# Designing a minibinder against an SMc04008-like domain

The starting design is an 80-residue helical minibinder that lays its fourth helix against an SMc04008-like domain-containing protein.

Target: MNEHINPTTDAKDKTEWEAAAFRRLVAHLQERTDVQNIDMMNLTGFCRNCLSRWYREAAEERGTKLSDHDARVAIYGMPYDEWKKRHQSEATPTQQEQFKTAIKQHD

Starting design: SRRLRRRLKRQIQALSPEQKEQLHRFLVENGFSPAIAEAALLGGIFGAQFVADQFLPTPMDSEAARRMERLLVRFFRRLQ

Predicted complex (target, then binder):
Amino acid sequence: MNEHINPTTDAKDKTEWEAAAFRRLVAHLQERTDVQNIDMMNLTGFCRNCLSRWYREAAEERGTKLSDHDARVAIYGMPYDEWKKRHQSEATPTQQEQFKTAIKQHD
Amino acid sequence: SRRLRRRLKRQIQALSPEQKEQLHRFLVENGFSPAIAEAALLGGIFGAQFVADQFLPTPMDSEAARRMERLLVRFFRRLQ
Repeated sequence: MNEHINPTTDAKDKTEWEAAAFRRLVAHLQERTDVQNIDMMNLTGFCRNCLSRWYREAAEERGTKLSDHDARVAIYGMPYDEWKKRHQSEATPTQQEQFKTAIKQHD
Repeated sequence: SRRLRRRLKRQIQALSPEQKEQLHRFLVENGFSPAIAEAALLGGIFGAQFVADQFLPTPMDSEAARRMERLLVRFFRRLQ
């Protein structure tokens, strides 16, 4: 007796796992308000705003028009202007110098 | 697209100092602030987006990013 593999079921499970992991990542970044976007950029080449753009692009690929504002709300849990007022600190000269180097290296 | 924007960034990095000044002026003449134009010279459209989002009052939205993309394509076609 041969058991069959259901590729559609396996693909759906992976999509659900990826979505759950992504939701966990977003919640974590929303909790870590001490971690500045410029620090993420300098270390990894992306930040919360990158995630919002990727989220918006994924929606558009599937036929849903999503505004930049709403995509940022999905990632930050609030409008980005409000997040900046509450949590974003002014970049230090050291962070700005690191950024100049990092942005040349990241695509 | 992401590939196009990466190519544009590499093309900007390959410009001579005189050509970078030409590009800066071109972007400003087409409505981008001097700060955004400088950011674009540093890191392409990605750099412009980050600088606007992080340092300026108004974030750079997807429409503005696409507009810069079209202007950069136009600039490099004229250099041919």

On that helix, binder Phe46 and Phe50 meet a largely hydrophobic patch around target Met41, while binder Asp53 pairs with target Arg53 and Arg72. Helices 1 and 3 hold the target's C-terminal end. All structures and effects here come from a computer model's assessment of the interface, not from experiments. Mutations are always in the binder.

## Step 1

Binder Gln54 hydrogen-bonds through its backbone to target Gln88. What happens on mutating glutamine 54 to asparagine?

Prediction: Binding is expected to stay about the same. The shorter amide adds hydrogen bonds to target Asn37 and Tyr80 without evident benefit, and is not kept.

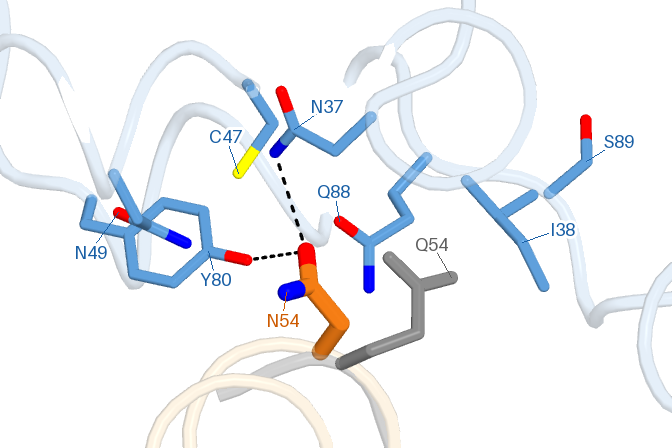
Glutamine 54 (gray) to asparagine (orange), with target residues including Asn37, Tyr80 and Gln88 in blue. Here and below, any dashes link polar atoms that lie close in one sampled model; the description keeps to bonds found in a majority of the models.

## Step 2

Binder Arg2, in helix 1, grazes target Asp107. Does changing arginine 2 to lysine matter?

Prediction: Modelled stability is essentially unchanged, so Arg2 stays. Lysine finds no lasting partner, suggesting a peripheral position.

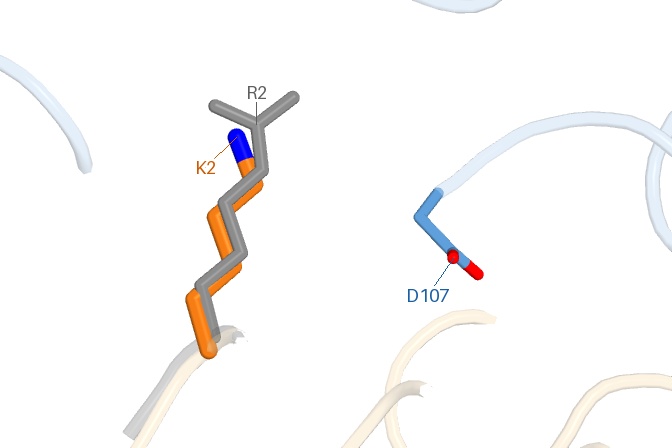
Arginine 2 to lysine, with target Asp107.

## Step 3

Binder Gln13 hydrogen-bonds to target Lys104, while binder Gln49 and Asp61 touch target Arg53 and Asp68, respectively. What follows from glutamine 13 to glutamate, glutamine 49 to aspartate and aspartate 61 to tyrosine?

Prediction: A much weaker binder is expected. No reliable pose emerges, leaving the cause open.

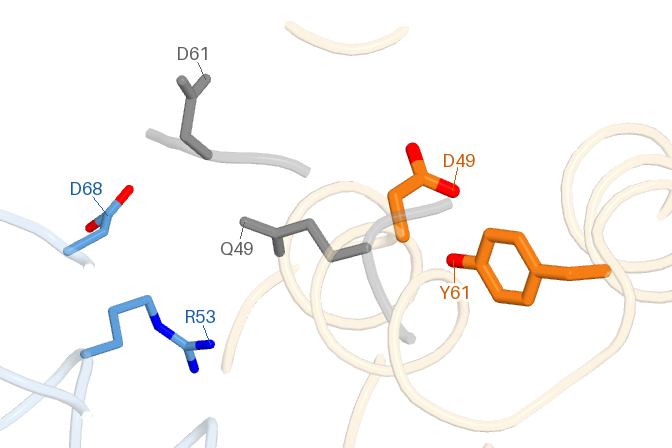
Glutamine 49 to aspartate and aspartate 61 to tyrosine, with target Arg53 and Asp68.

## Step 4

Binder Arg6 touches target Asp107, binder Leu42 meets target Lys100 and Ile103, and binder Ser62 hydrogen-bonds to target Arg56 and Asp68. What about arginine 6 to alanine, leucine 42 to lysine and serine 62 to glycine?

Prediction: Together they are predicted to destabilize the complex. The pose is uncertain, though lost packing and hydrogen bonds could contribute.

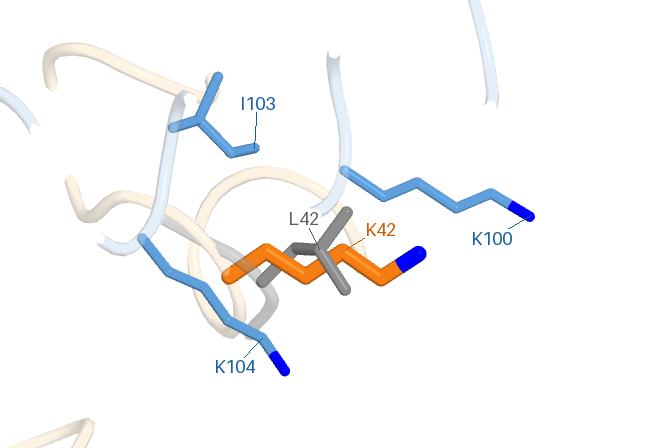
Leucine 42 to lysine, with target Lys100, Ile103 and Lys104.

## Step 5

Binder Lys9 hydrogen-bonds to the backbone of target Ile103, Lys104 and His106 and pairs with target Asp107. How does lysine 9 to arginine fare?

Prediction: Similar binding is expected, and the starting design stays. Arginine retains the salt bridge and the bond to target Lys104, so charge may matter most.

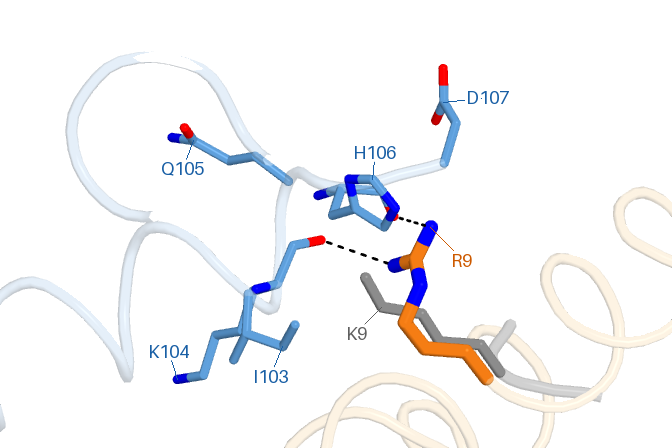
Lysine 9 to arginine, with target Ile103 through Asp107.

## Step 6

Binder Leu42 meets target Lys100 and Ile103. Binder Phe50 covers target Asn37, Ile38, Met41, Cys47 and Phe99, the last shared with binder Val51. What do leucine 42 to isoleucine, phenylalanine 50 to glutamine and valine 51 to tyrosine do?

Prediction: This is expected to be a much stronger binder and becomes the best design so far. Ile42 additionally reaches target Lys104, Gln50 lies against target Met41, Phe99 and Ile103, and Tyr51 joins binder Phe55 on target Phe99. The patch probably fits better, but no single mutation can be credited.

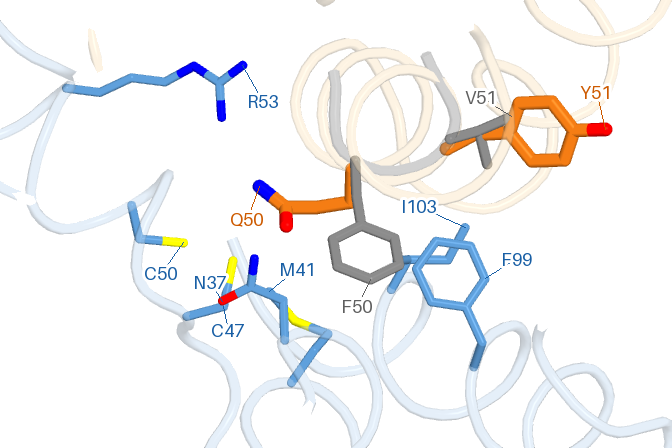
Phenylalanine 50 to glutamine and valine 51 to tyrosine, with target Met41, Phe99 and Ile103.

## Step 7

In the loop after helix 4, binder Pro57 makes a backbone hydrogen bond to target Lys84. What comes of proline 57 to glutamate?

Prediction: The mutation is predicted to stabilize the complex and is carried forward with the previous three. Glu57 bonds through its backbone to target Arg72 and forms a salt bridge with target Lys84, which plausibly outweighs repulsion from target Asp81.

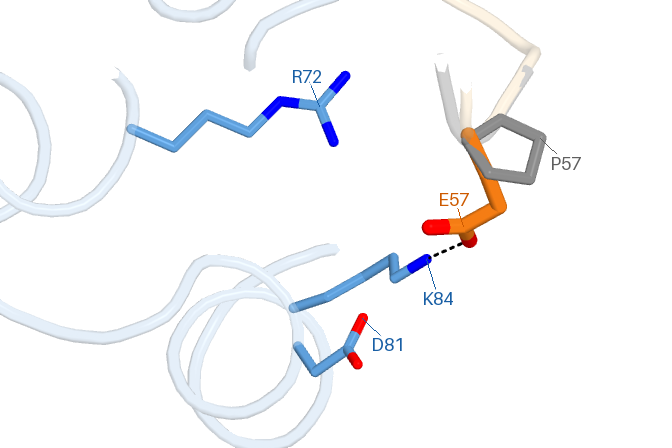
Proline 57 to glutamate, overlaid in the new pose, with target Arg72, Asp81 and Lys84.

## Step 8

Binder Gly43, in helix 3, lightly touches target Ile103. What does glycine 43 to isoleucine do?

Prediction: It is predicted to destabilize the complex severely. No dependable pose results; a branched side chain may simply lack room.

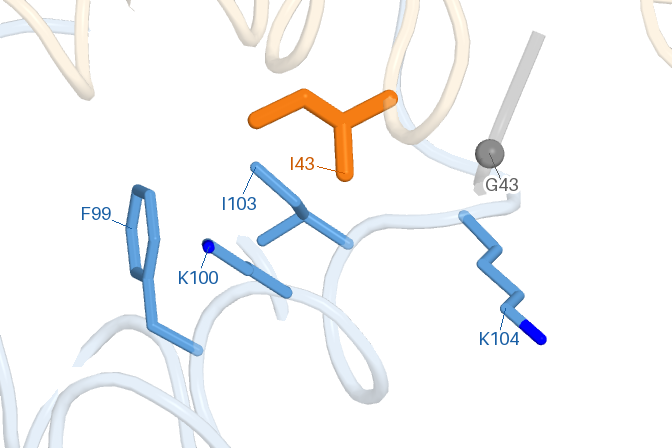
Glycine 43 to isoleucine, with target Phe99, Lys100, Ile103 and Lys104.

## Step 9

Binder Met60, in the loop, brushes target Arg53. How about methionine 60 to glutamine?

Prediction: The variant is expected to be a weaker binder. Glutamine makes the same marginal contact, so the contacts do not explain the loss.

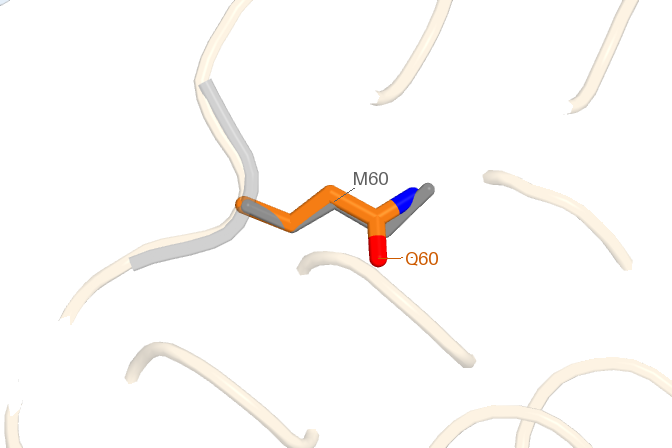
Methionine 60 to glutamine, overlaid in the new pose, with no target residue close enough to draw.

## Step 10

Binder Arg6 and Gln13 contact target Asp107 and Lys104, and binder Gly47 skims target Phe99 and Ile103. What follows from arginine 6 to asparagine, glutamine 13 to glutamate and glycine 47 to asparagine?

Prediction: A far weaker binder is expected, with no trustworthy pose. Crowding at position 47 is possible, though Glu13 also appears in step 3.

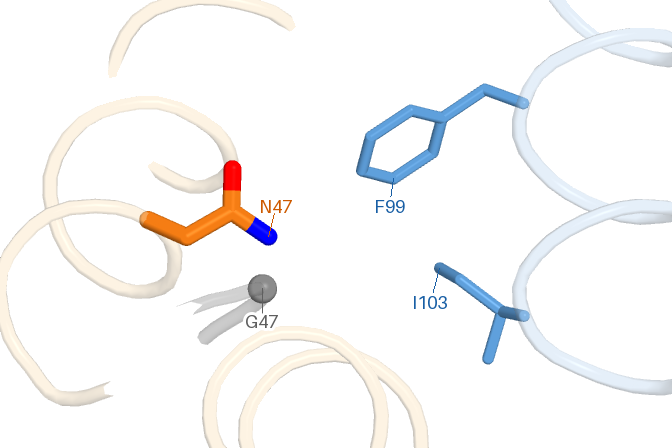
Glycine 47 to asparagine, with target Phe99 and Ile103.

## Step 11

Binder Arg6, Gln13 and Glu57 engage target Asp107, Lys104 and Lys84, respectively. What about arginine 6 to glutamine, glutamine 13 to methionine and glutamate 57 to aspartate?

Prediction: The set is predicted to destabilize the complex. Gln6 hydrogen-bonds to target Asp107 and Asp57 preserves the loop's contacts, but Met13 disengages. Losing its hydrogen bond, or the charge at position 6, may be responsible.

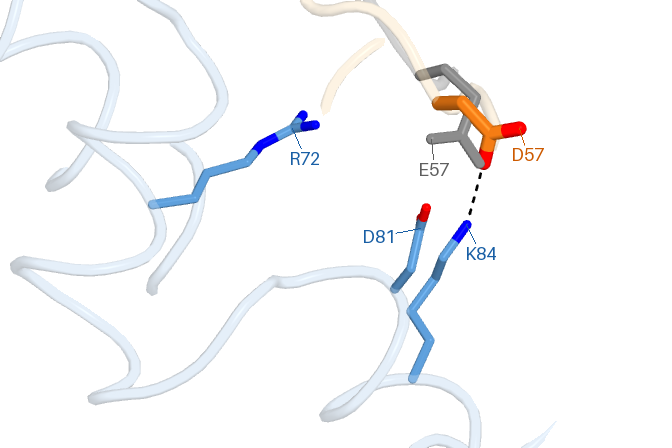
Glutamate 57 to aspartate, with target Arg72, Asp81 and Lys84.

## Step 12

Binder Leu4 has no regular partner, binder Gln50 now hydrogen-bonds to the backbone of target Gly45, and binder Pro59 touches target Asp68. How do leucine 4 to arginine, glutamine 50 to isoleucine and proline 59 to glutamate fare?

Prediction: They are predicted to destabilize the complex greatly. Glu59 pairs with target Arg72 but nears target Asp81, and the pose shifts. Ile50 preserves packing without the hydrogen bond, a possible cost.

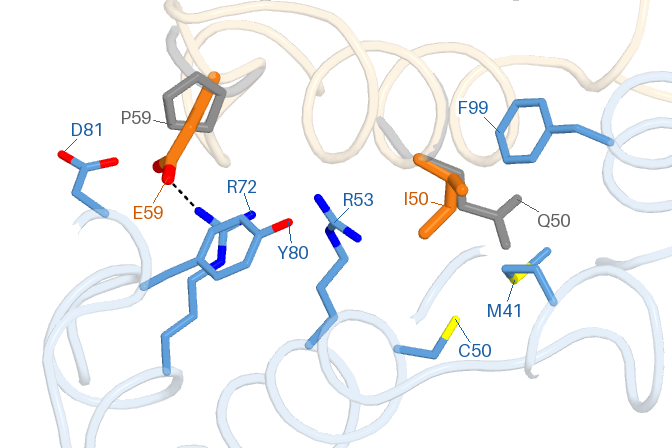
Glutamine 50 to isoleucine and proline 59 to glutamate, overlaid in the new pose, with target Met41, Arg72 and Asp81.

## Step 13

Binder Ile42 reaches target Lys104, binder Gln50 bonds to target Gly45, and binder Leu56 grazes target Arg72. What comes of isoleucine 42 to leucine, glutamine 50 to phenylalanine and leucine 56 to isoleucine?

Prediction: The result is expected to be a much weaker binder. The binder moves, and positions 42 and 50 lose those contacts. Tyr51 remains, hinting that it alone does not explain step 6, though Ile56 complicates the comparison.

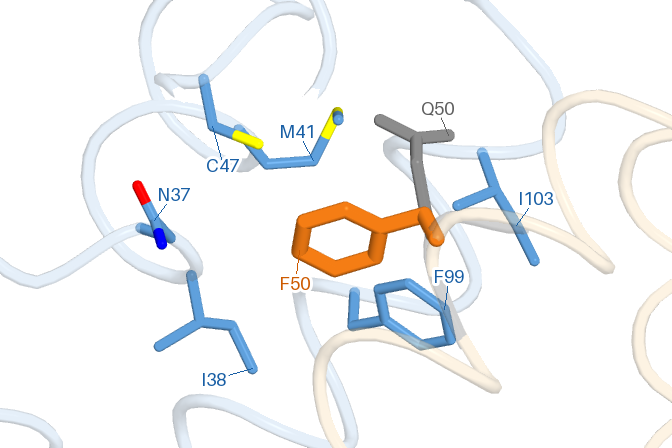
Glutamine 50 to phenylalanine, overlaid in the new pose, with target Ile38, Met41 and Phe99.

## Step 14

Binder Tyr51 rests on target Phe99, binder Asp53 pairs with target Arg53, and binder Ser62 hydrogen-bonds to target Glu57. What do tyrosine 51 to phenylalanine, aspartate 53 to isoleucine and serine 62 to tyrosine do?

Prediction: Strong destabilization is predicted, and the pose is unresolved. Removing the charge at position 53 is one plausible cause.

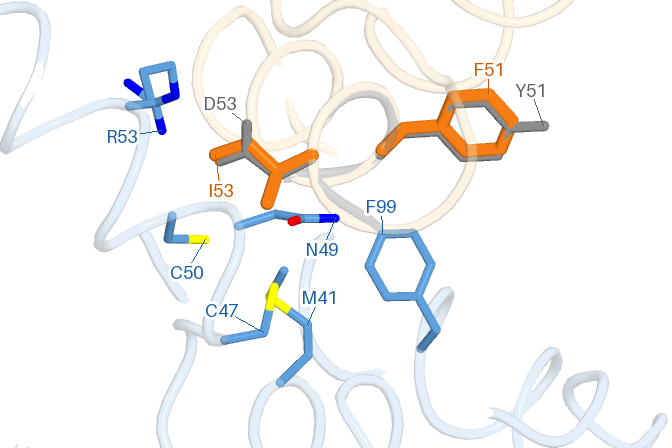
Aspartate 53 to isoleucine and tyrosine 51 to phenylalanine, overlaid in the earlier pose, with target Arg53 and Phe99.

## Step 15

Binder Arg2 grazes target Asp107, binder Lys9 pairs with it, and binder Asp53 nestles against target Asn49, Cys50 and Arg53. What about arginine 2 to alanine, lysine 9 to glutamate and aspartate 53 to glutamate?

Prediction: A far weaker binder is expected. Glu53 still forms salt bridges in a shifted pose, but helix 1 loses much of its hold, probably because Glu9 repels target Asp107.

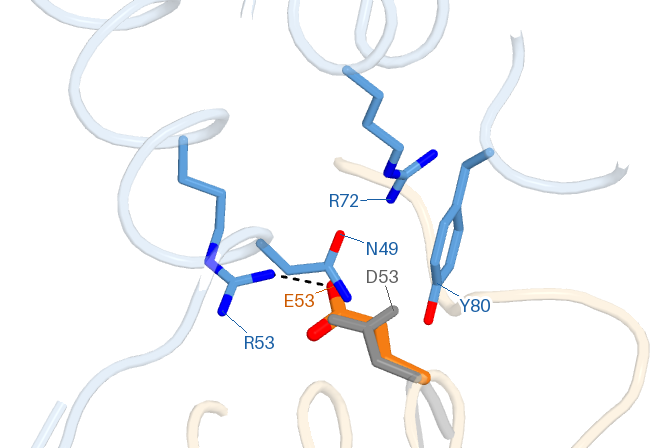
Aspartate 53 to glutamate, overlaid in the new pose, with target Asn49, Arg53 and Arg72.

## Step 16

Binder Phe55, ending helix 4, leans on target Phe99. How does phenylalanine 55 to glutamate fare?

Prediction: It is predicted to destabilize the complex. Glutamate makes no lasting contact, suggesting that the aromatic packing is useful.

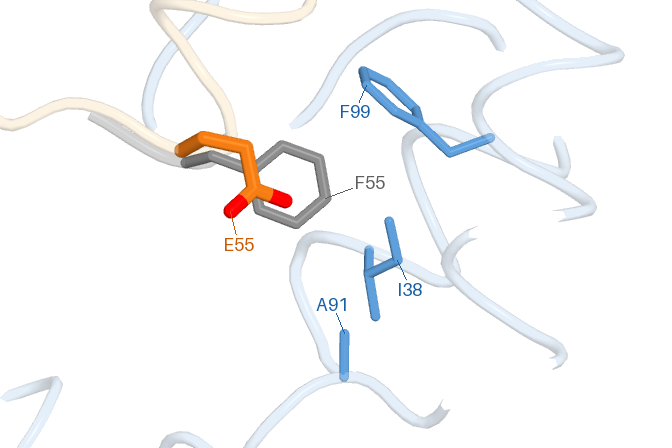
Phenylalanine 55 to glutamate, with target Ile38, Ala91 and Phe99.

## Step 17

Binder Asp53 pairs with target Arg53 and bonds through its backbone to target Asn49. What follows from aspartate 53 to proline?

Prediction: This is expected to be a much weaker binder. The salt bridge disappears and the pose changes; proline may also distort helix 4.

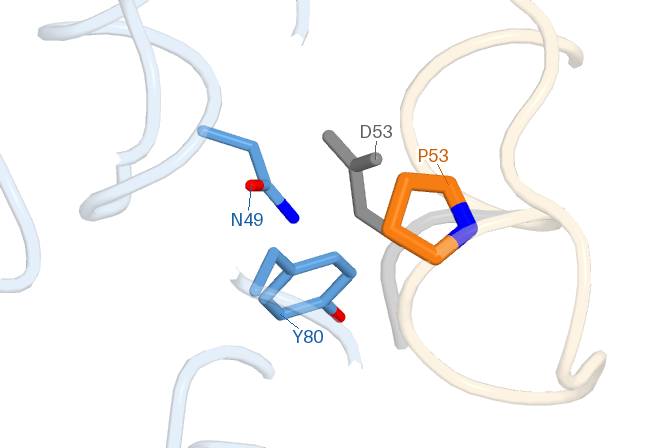
Aspartate 53 to proline, overlaid in the new pose, with target Asn49 and Tyr80.

## Step 18

Binder Ile42 sits against target Lys100, Ile103 and Lys104. What does isoleucine 42 to alanine do?

Prediction: The mutation is predicted to destabilize the complex sharply. Alanine reaches only target Ile103, apparently too short to meet the lysines' hydrocarbon stems.

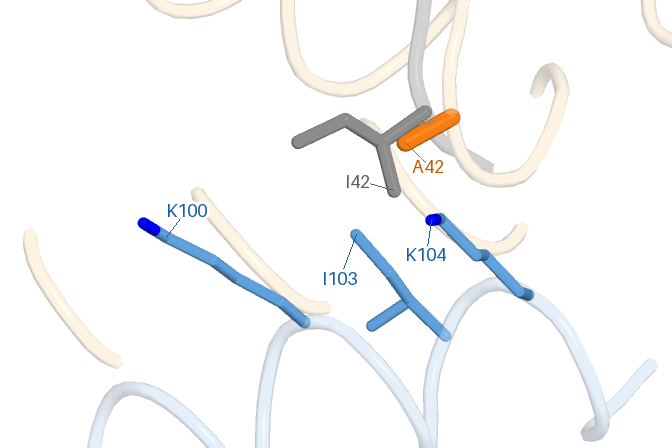
Isoleucine 42 to alanine, with target Lys100, Ile103 and Lys104.

## Step 19

Binder Lys9 and Phe46 contact target Asp107, and binder Glu57 pairs with target Lys84. What comes of lysine 9 to valine, phenylalanine 46 to aspartate and glutamate 57 to arginine?

Prediction: A much weaker binder is expected. Val9 and Asp46 meet target Gln105 in an altered pose, and the lost salt bridges at positions 9 and 57 probably contribute.

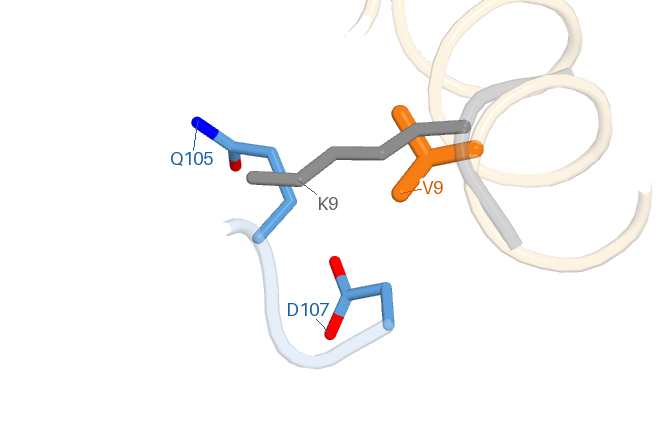
Lysine 9 to valine, overlaid in the new pose, with target Gln105 and Asp107.

## What this target wants

The best design overall comes from step 7. It carries Ile42, Gln50, Tyr51 and Glu57 and is expected to be a much stronger binder than the start.

Final design: SRRLRRRLKRQIQALSPEQKEQLHRFLVENGFSPAIAEAALIGGIFGAQQYADQFLETPMDSEAARRMERLLVRFFRRLQ

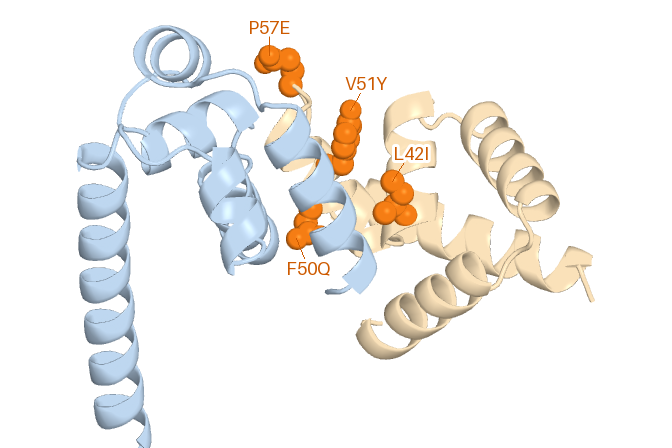
The final complex, with the target pale blue, the binder pale orange and mutated side chains as orange spheres.

The predictions favor a substantial hydrophobic side chain at binder position 42, against target Lys100, Ile103 and Lys104. Around target Phe99 they favor binder Gln50, which both packs and hydrogen-bonds, alongside aromatic Tyr51 and Phe55, although positions 50 and 51 are never tested alone.

They also favor complementary charges around this patch: lysine or arginine at binder position 9 for target Asp107, aspartate at 53 for target Arg53, and glutamate at 57 for target Lys84. In the binder, they disfavor bulk at Gly43, trimming Ile42, proline at 53, glutamate at 55 and, for unclear reasons, glutamine at 60.